Client: An arginine on a target helix sits amid the side chains of my nanobody. The target is the large polyvalent protein-associated domain-containing protein from Bacteroidales, possibly just one domain of it.

Target sequence: MTIEEVLQHDLKFRYMLLGRLQADCEYYLGFGNKSSRRLWAGSEKTQIEYMTKIHDSFRENEKPEWLTMEQIKEYSNAMGVTQE

Starting nanobody: EVQLVESGGGVVQPGGSLRLSCAASGFTLSDYVMYWYRQAAGIERELIAYIALSGKTAYVDSVKGRFTISRDNSENTMYLQMNSLRAEDTGLYYCARDSLDGPGFGFDPDAIDHWGQGTLVTVSS

Computed backbone of the complex, before any changes:
């Protein structure tokens, strides 16, 4: 499933997938020992790209209270992803 | 052999509670993202909740605040606590194991590599 396909899904799907992406980052940084094998998007860079694009796809009144763009930047830094 | 066995379904009045169990064998449950789905008569299975490897849980809006996933790693078992049950919660409830090899998710049939047989929940007055 590509990011373009993800962004065509409804709000419920995008919230649930964003939560999965965040949880995979948490595992990666904890018990997952920085292995990309369990990242849904397949790589650190793609994981952060997908989280960012899904988060940006929400209107301001739809942004999840449980994940901010600042937190996504924190994941990016901790996972060694350079955002240029 | 991977097996998932749901139990704990039954008949309950609106406002009642049930606790479903998903006993796993052939794999370590905490090594996988695990899902709860339900299927009402005449419609497709729908994802209602999951528990991720980190232990984070998520729920669709229709069950949020009423249903809670937990797991007991010593028993290799996942649970779904269902409170404030409504008639629209009636259906066959499945646990499912996430596929590690595909970018499928939630409502995508490719997201799941193993299903349980299901346990029936009937909410009627």
């Amino acid at each position: 499933m590509t990011i373009e396909e993800v962004l065509q899904h409804d709000l419920k799907f995008r919230y649930m997938l964003l939560g999965r992406l965040q949880a995979d980052c948490e595992y990666y940084l904890g018990f997952g020992n920085k292995s990309s094998r369990r990242l849904w998007a397949g790589s650190e860079k793609t994981q952060i790209e997908y989280m960012t694009k899904i988060h940006d796809s929400f209107r301001e009144n739809e942004k999840p209270e449980w994940l901010t763009m600042e937190q996504i930047k924190e994941y990016s830094n901790a996972m060694g992803v350079t955002q240029e | 052999e991977v097996q998932l066995v749901e139990s704990g379904g039954g008949v309950v009045q609106p406002g009642g509670s049930l606790r479903l169990s998903c006993a796993a064998s052939g794999f370590t449950l905490s090594d996988y993202v695990m899902y709860w789905y339900r299927q009402a008569a005449g419609i497709e299975r729908e994802l209602i909740a999951y528990i991720a490897l980190s232990g984070k849980t998520a729920y669709v809006d229709s069950v949020k605040g009423r249903f809670t996933i937990s797991r007991d790693n010593s028993e290799n078992t996942m649970y779904l606590q269902m409170n404030s049950l409504r008639a629209e919660d009636t259906g066959l409830y499945y646990c499912a194991r996430d596929s590690l090899d595909g970018p499928g998710f939630g409502f995508d049939p490719d997201a799941i590599d193993h299903w349980g047989q299901g346990t029936l929940v009937t909410v009627s007055s």

What surrounds that arginine?

Consultant: That is target R20, numbering each chain sequentially rather than by an antibody scheme. Binder D98 forms a salt bridge with it, Y35 and Y50 make hydrogen bonds, and V33, Y50 and F105 lie against it. All structures and outcomes here come from computation, not from experimental measurement.

Client: Binder L53, in CDR2, rests against target Y27 and R38. What does L53P do?

Consultant: Predicted binding is weaker, so the starting design remains our reference, the best so far. The variant has no reliable pose. Proline may distort the loop as well as removing leucine's reach.

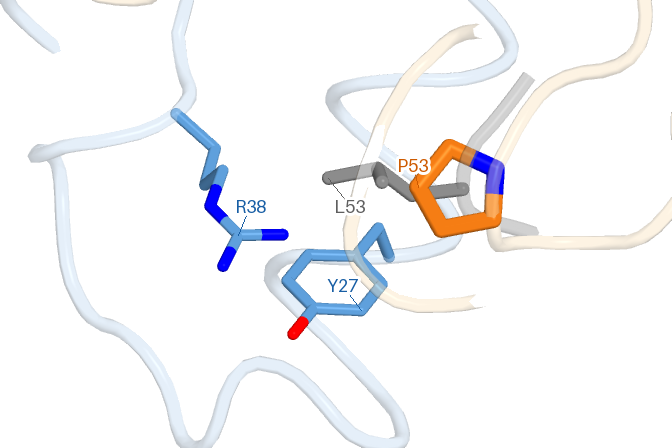
L53P near target Y27 and R38, with the old side chain gray, the new one orange and target residues blue. In every panel, a dashed line is a polar contact in that particular model; the text counts only contacts that most of the models share.

Client: What about D98Y, replacing the CDR3 aspartate paired with target R20?

Consultant: The modelled interface deteriorates sharply, and no dependable pose emerges. Tyrosine is bulky and neutral, so it probably crowds the arginine while leaving its charge unpaired.

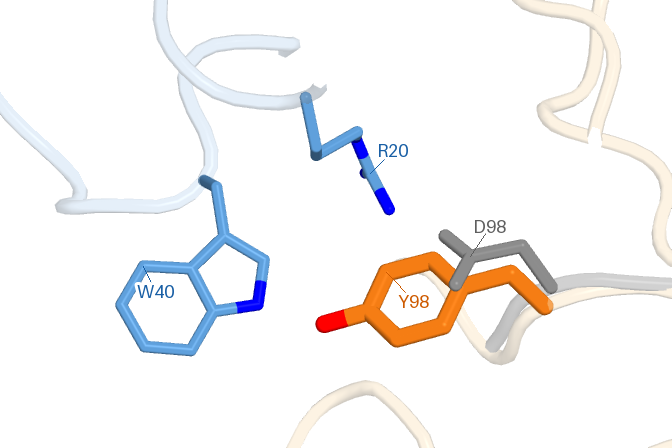
D98Y laid onto the earlier design's pose, with target R20 and W40.

Client: Binder S54 touches target Y27, D98 pairs with target R20, and L100 leans on target R38. How does S54I+D98E+L100I fare?

Consultant: The modelled interface improves, and this variant becomes the reference. I54 spreads across target A23, E26 and Y27, E98 keeps the salt bridge, and I100 still meets target R38. Binder Y35 loses its hydrogen bond, and binder A58 slips away from target M16. Broader helix coverage may help, but no single substitution can take the credit.

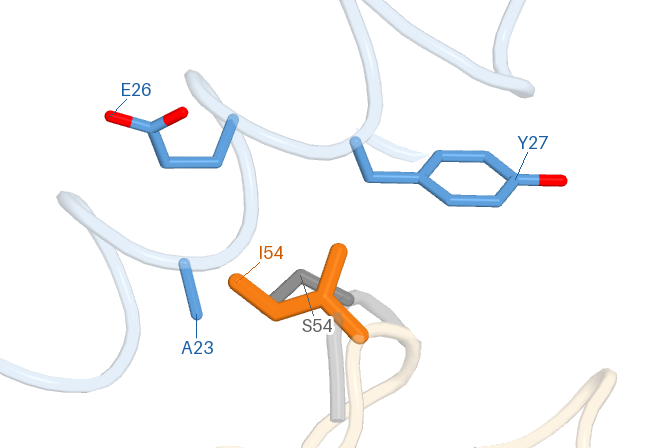
S54I with target A23, E26 and Y27.

Client: Binder Y50, in CDR2, lies against target M16 and R20 and hydrogen-bonds to their backbone. What if Y50F+E98W+I100D changes it along with those partners of target R20 and R38?

Consultant: Predicted binding is far weaker, with no trustworthy pose. Losing both the hydroxyl and the salt bridge is a plausible cause, though the three effects are entangled.

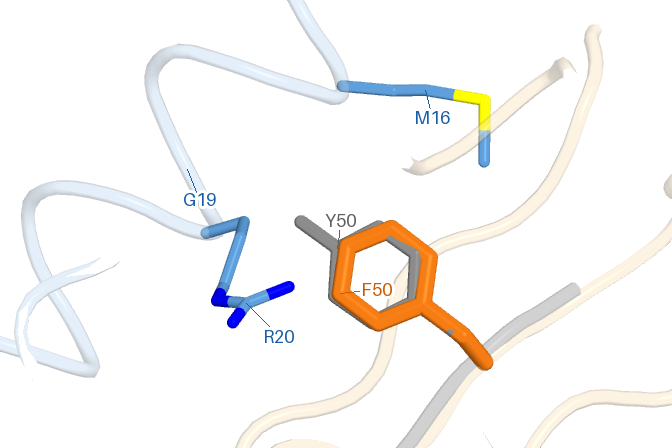
Y50F, with the variant laid onto the earlier design's pose, beside target M16, G19 and R20.

Client: And Y50F alone, removing only the hydroxyl that bonds to the target backbone?

Consultant: That is predicted to diminish binding. The ring still meets target M16 and R20, but the hydrogen bonds vanish, and binder I54 trades target E26 for F31. The hydroxyl appears to anchor the ring in a way packing alone cannot.

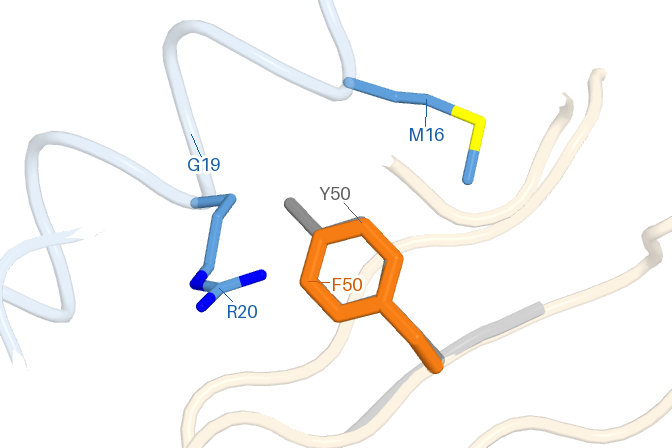
Y50F with target M16, G19 and R20.

Client: Binder D108, in CDR3, only grazes target M1. What happens with D108M?

Consultant: Predicted binding is essentially unchanged, and the reference keeps D108. Methionine settles against target M1 and F13, but the contacts don't explain why that brings no gain.

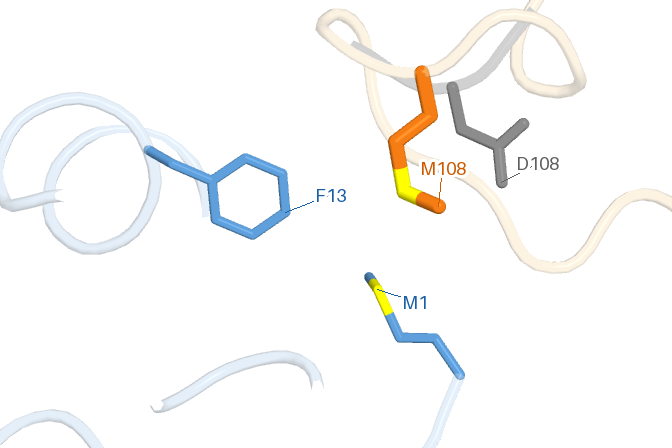
D108M with target M1 and F13.

Client: Binder Y32 in CDR1 brushes target R38, and Y59 in CDR2 brushes target M16. F105 in CDR3 nestles among target F13, M16, L17, R20 and W40. What of Y32E+Y59F+F105V?

Consultant: The modelled interface holds about level, so the reference stands. V105 keeps only a faint touch on target W40, and F59 stays marginal. E32 gains a salt bridge to target R38, binder Y35 and G104 gain hydrogen bonds, and binder F107 reaches target L17, while binder K56 and I100 lose packing. The gains may offset the missing ring.

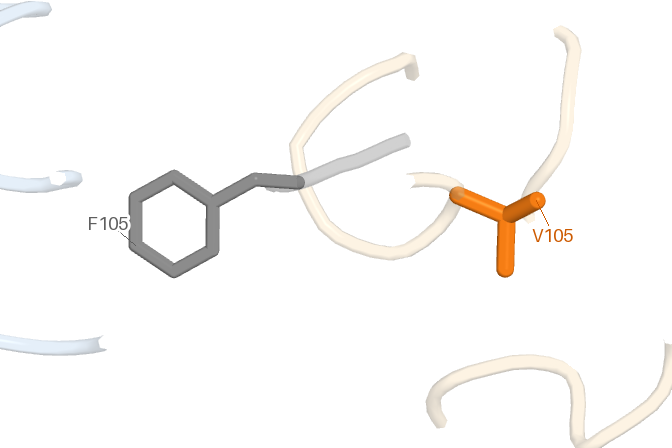
F105V, with the old binder laid onto the new pose and no target residue close enough to draw.

Client: How about Y50V, replacing the tyrosine that sits against target M16 and R20?

Consultant: Predicted binding is much weaker, and the binder cannot be placed with confidence. Valine lacks both ring and hydroxyl, which probably explains why it costs more than phenylalanine.

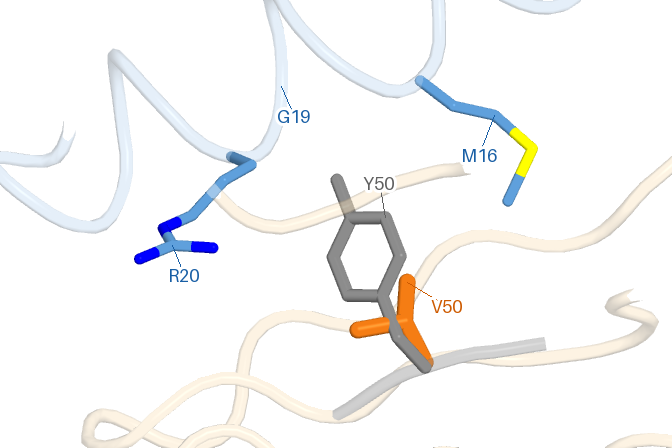
Y50V laid onto the earlier design's pose, with target M16, G19 and R20.

Client: In CDR3, E98 pairs with target R20, the G104 backbone hydrogen-bonds to target W40, and F105 fills the neighboring hydrophobic patch. What does E98K+G104D+F105L do?

Consultant: The modelled interface deteriorates severely, leaving no credible pose. Lysine would likely repel the arginine, though losing glycine's flexibility or the aromatic ring could also contribute.

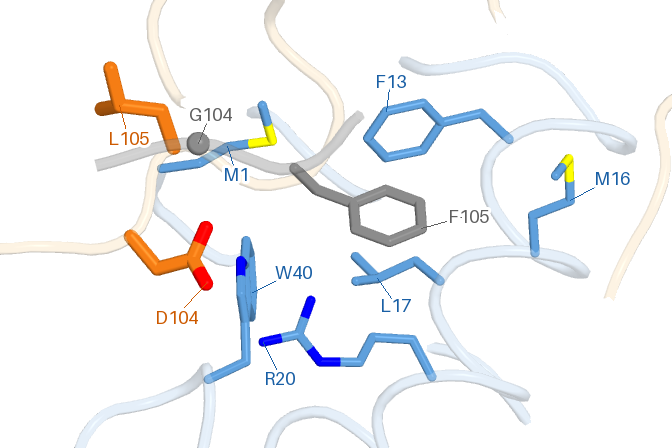
F105L and G104D laid onto the earlier design's pose, with target M1, F13, M16, L17, R20 and W40.

Client: Suppose only the glutamate paired with target R20 changes, as E98Y?

Consultant: This is predicted to diminish binding greatly, again without a reliable pose. It echoes D98Y, suggesting that the arginine needs a compact acidic partner here.

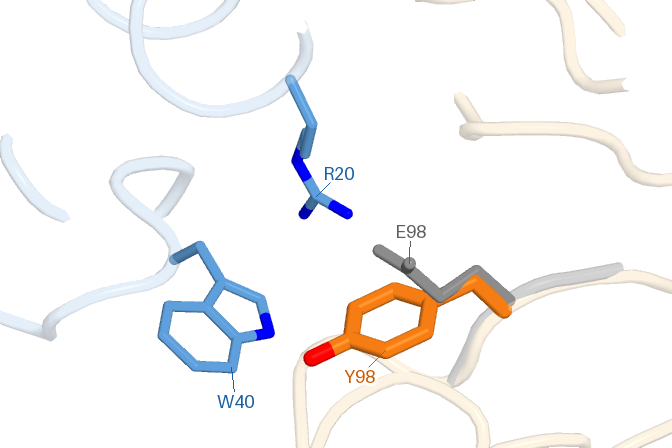
E98Y laid onto the earlier design's pose, with target R20 and W40.

Client: Y32S+Y50D+F105V alters the light touch on target R38, the tyrosine on the target helix and the ring in the hydrophobic patch. What is the result?

Consultant: Far weaker predicted binding, with no convincing placement. Given the single substitutions at binder position 50, Y50D is a likely contributor, and S32 cannot supply the salt bridge that may cushion F105V in the E32 variant.

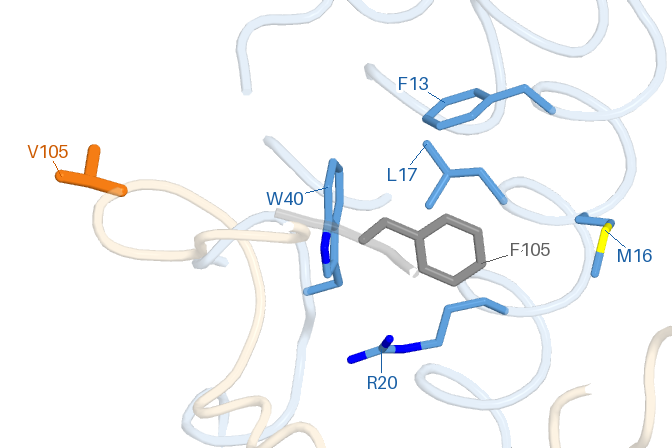
F105V, with the variant laid onto the earlier design's pose, among target F13, M16, L17, R20 and W40.

Client: Binder A58, in CDR2, now hardly reaches target M16. What does A58M do?

Consultant: It is predicted to boost binding, and the variant becomes the reference. M58 lies against target M16, G19 and W66. Its long, flexible, nonpolar side chain probably fills space that alanine leaves empty, where the target's glycine exposes the helix surface.

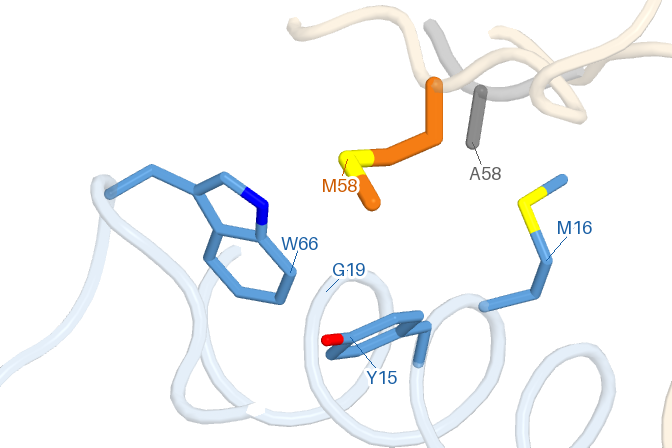
A58M with target Y15, M16, G19 and W66.

Client: Binder I54 covers target A23, E26 and Y27. How does I54V compare?

Consultant: Predicted binding is about the same, and I54 stays. Valine touches the same residues, so isoleucine's extra carbon seems dispensable.

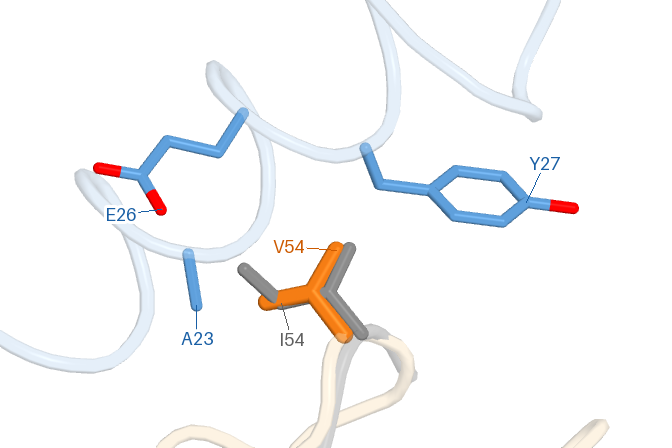
I54V with target A23, E26 and Y27.

Client: And I54N, putting a polar side chain against those same target residues?

Consultant: The modelled interface shows little change, and the reference is retained. Asparagine keeps those contacts too, which suggests that hydrophobicity is not essential here.

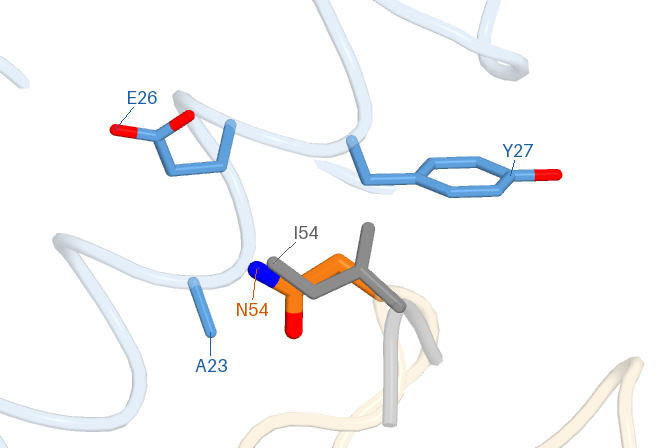
I54N with target A23, E26 and Y27.

Client: Binder Y50 bonds to the target helix, Y59 skims target M16, and F107 in CDR3 rests on target K12 and F13. What about Y50E+Y59V+F107L?

Consultant: The modelled interface deteriorates drastically, and the pose is too uncertain to read. That fits the other losses of Y50, although Y59V and F107L may share the blame.

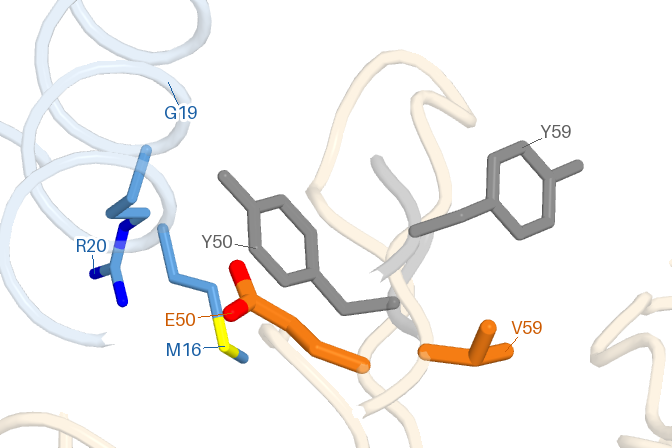
Y50E and Y59V with target M16, G19 and R20.

Client: F105Y adds a hydroxyl to the ring among target F13, M16, L17, R20 and W40. What follows?

Consultant: Predicted binding is weaker, so F105 stays. Y105 only grazes target M1 and W40, while binder F107 picks up target L17 and R20. The hydroxyl probably fits poorly in this largely nonpolar patch, displacing the ring.

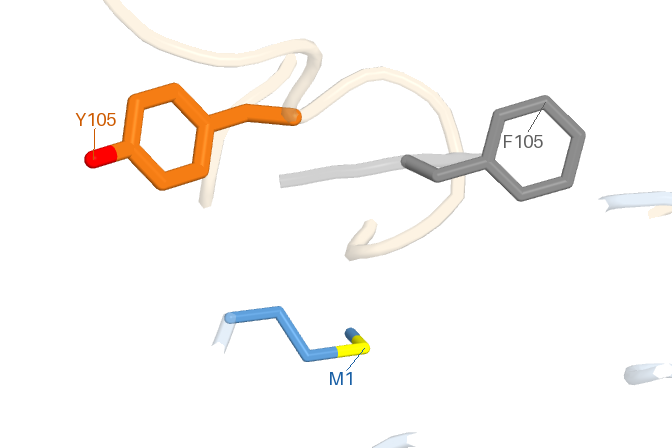
F105Y, with the old binder laid onto the new pose, near target M1.

Client: Which design comes out best overall?

Consultant: The one carrying S54I+A58M+D98E+L100I: EVQLVESGGGVVQPGGSLRLSCAASGFTLSDYVMYWYRQAAGIERELIAYIALIGKTMYVDSVKGRFTISRDNSENTMYLQMNSLRAEDTGLYYCARESIDGPGFGFDPDAIDHWGQGTLVTVSS

Its predicted binding is far stronger than that of the starting nanobody, with moderate confidence in the modelled interface. In this complex, binder E98 forms salt bridges with both target R20 and R38.

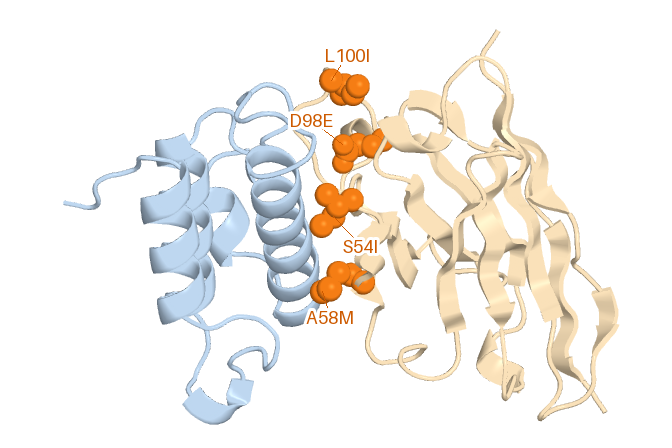
The whole final complex, with the target pale blue, the binder pale orange and side chains that differ from the start as orange spheres.

Client: So what does this target want from a binder?

Consultant: The predictions favor an acid at binder position 98, facing target R20, and tyrosine at 50, offering both a ring and a hydroxyl to the helix. They also favor methionine over alanine at 58, reaching target M16, G19 and W66. Phenylalanine suits binder position 105, although valine is tolerated alongside Y32E+Y59F. Binder position 54 is permissive, accepting isoleucine, valine or asparagine, and extra packing from 108 brings no evident benefit.

They argue against proline in place of binder L53, tyrosine at 105 and phenylalanine at 50. Above all, they disfavor variants that strip the ring from position 50 or exchange the acid at 98 for an aromatic or positive side chain.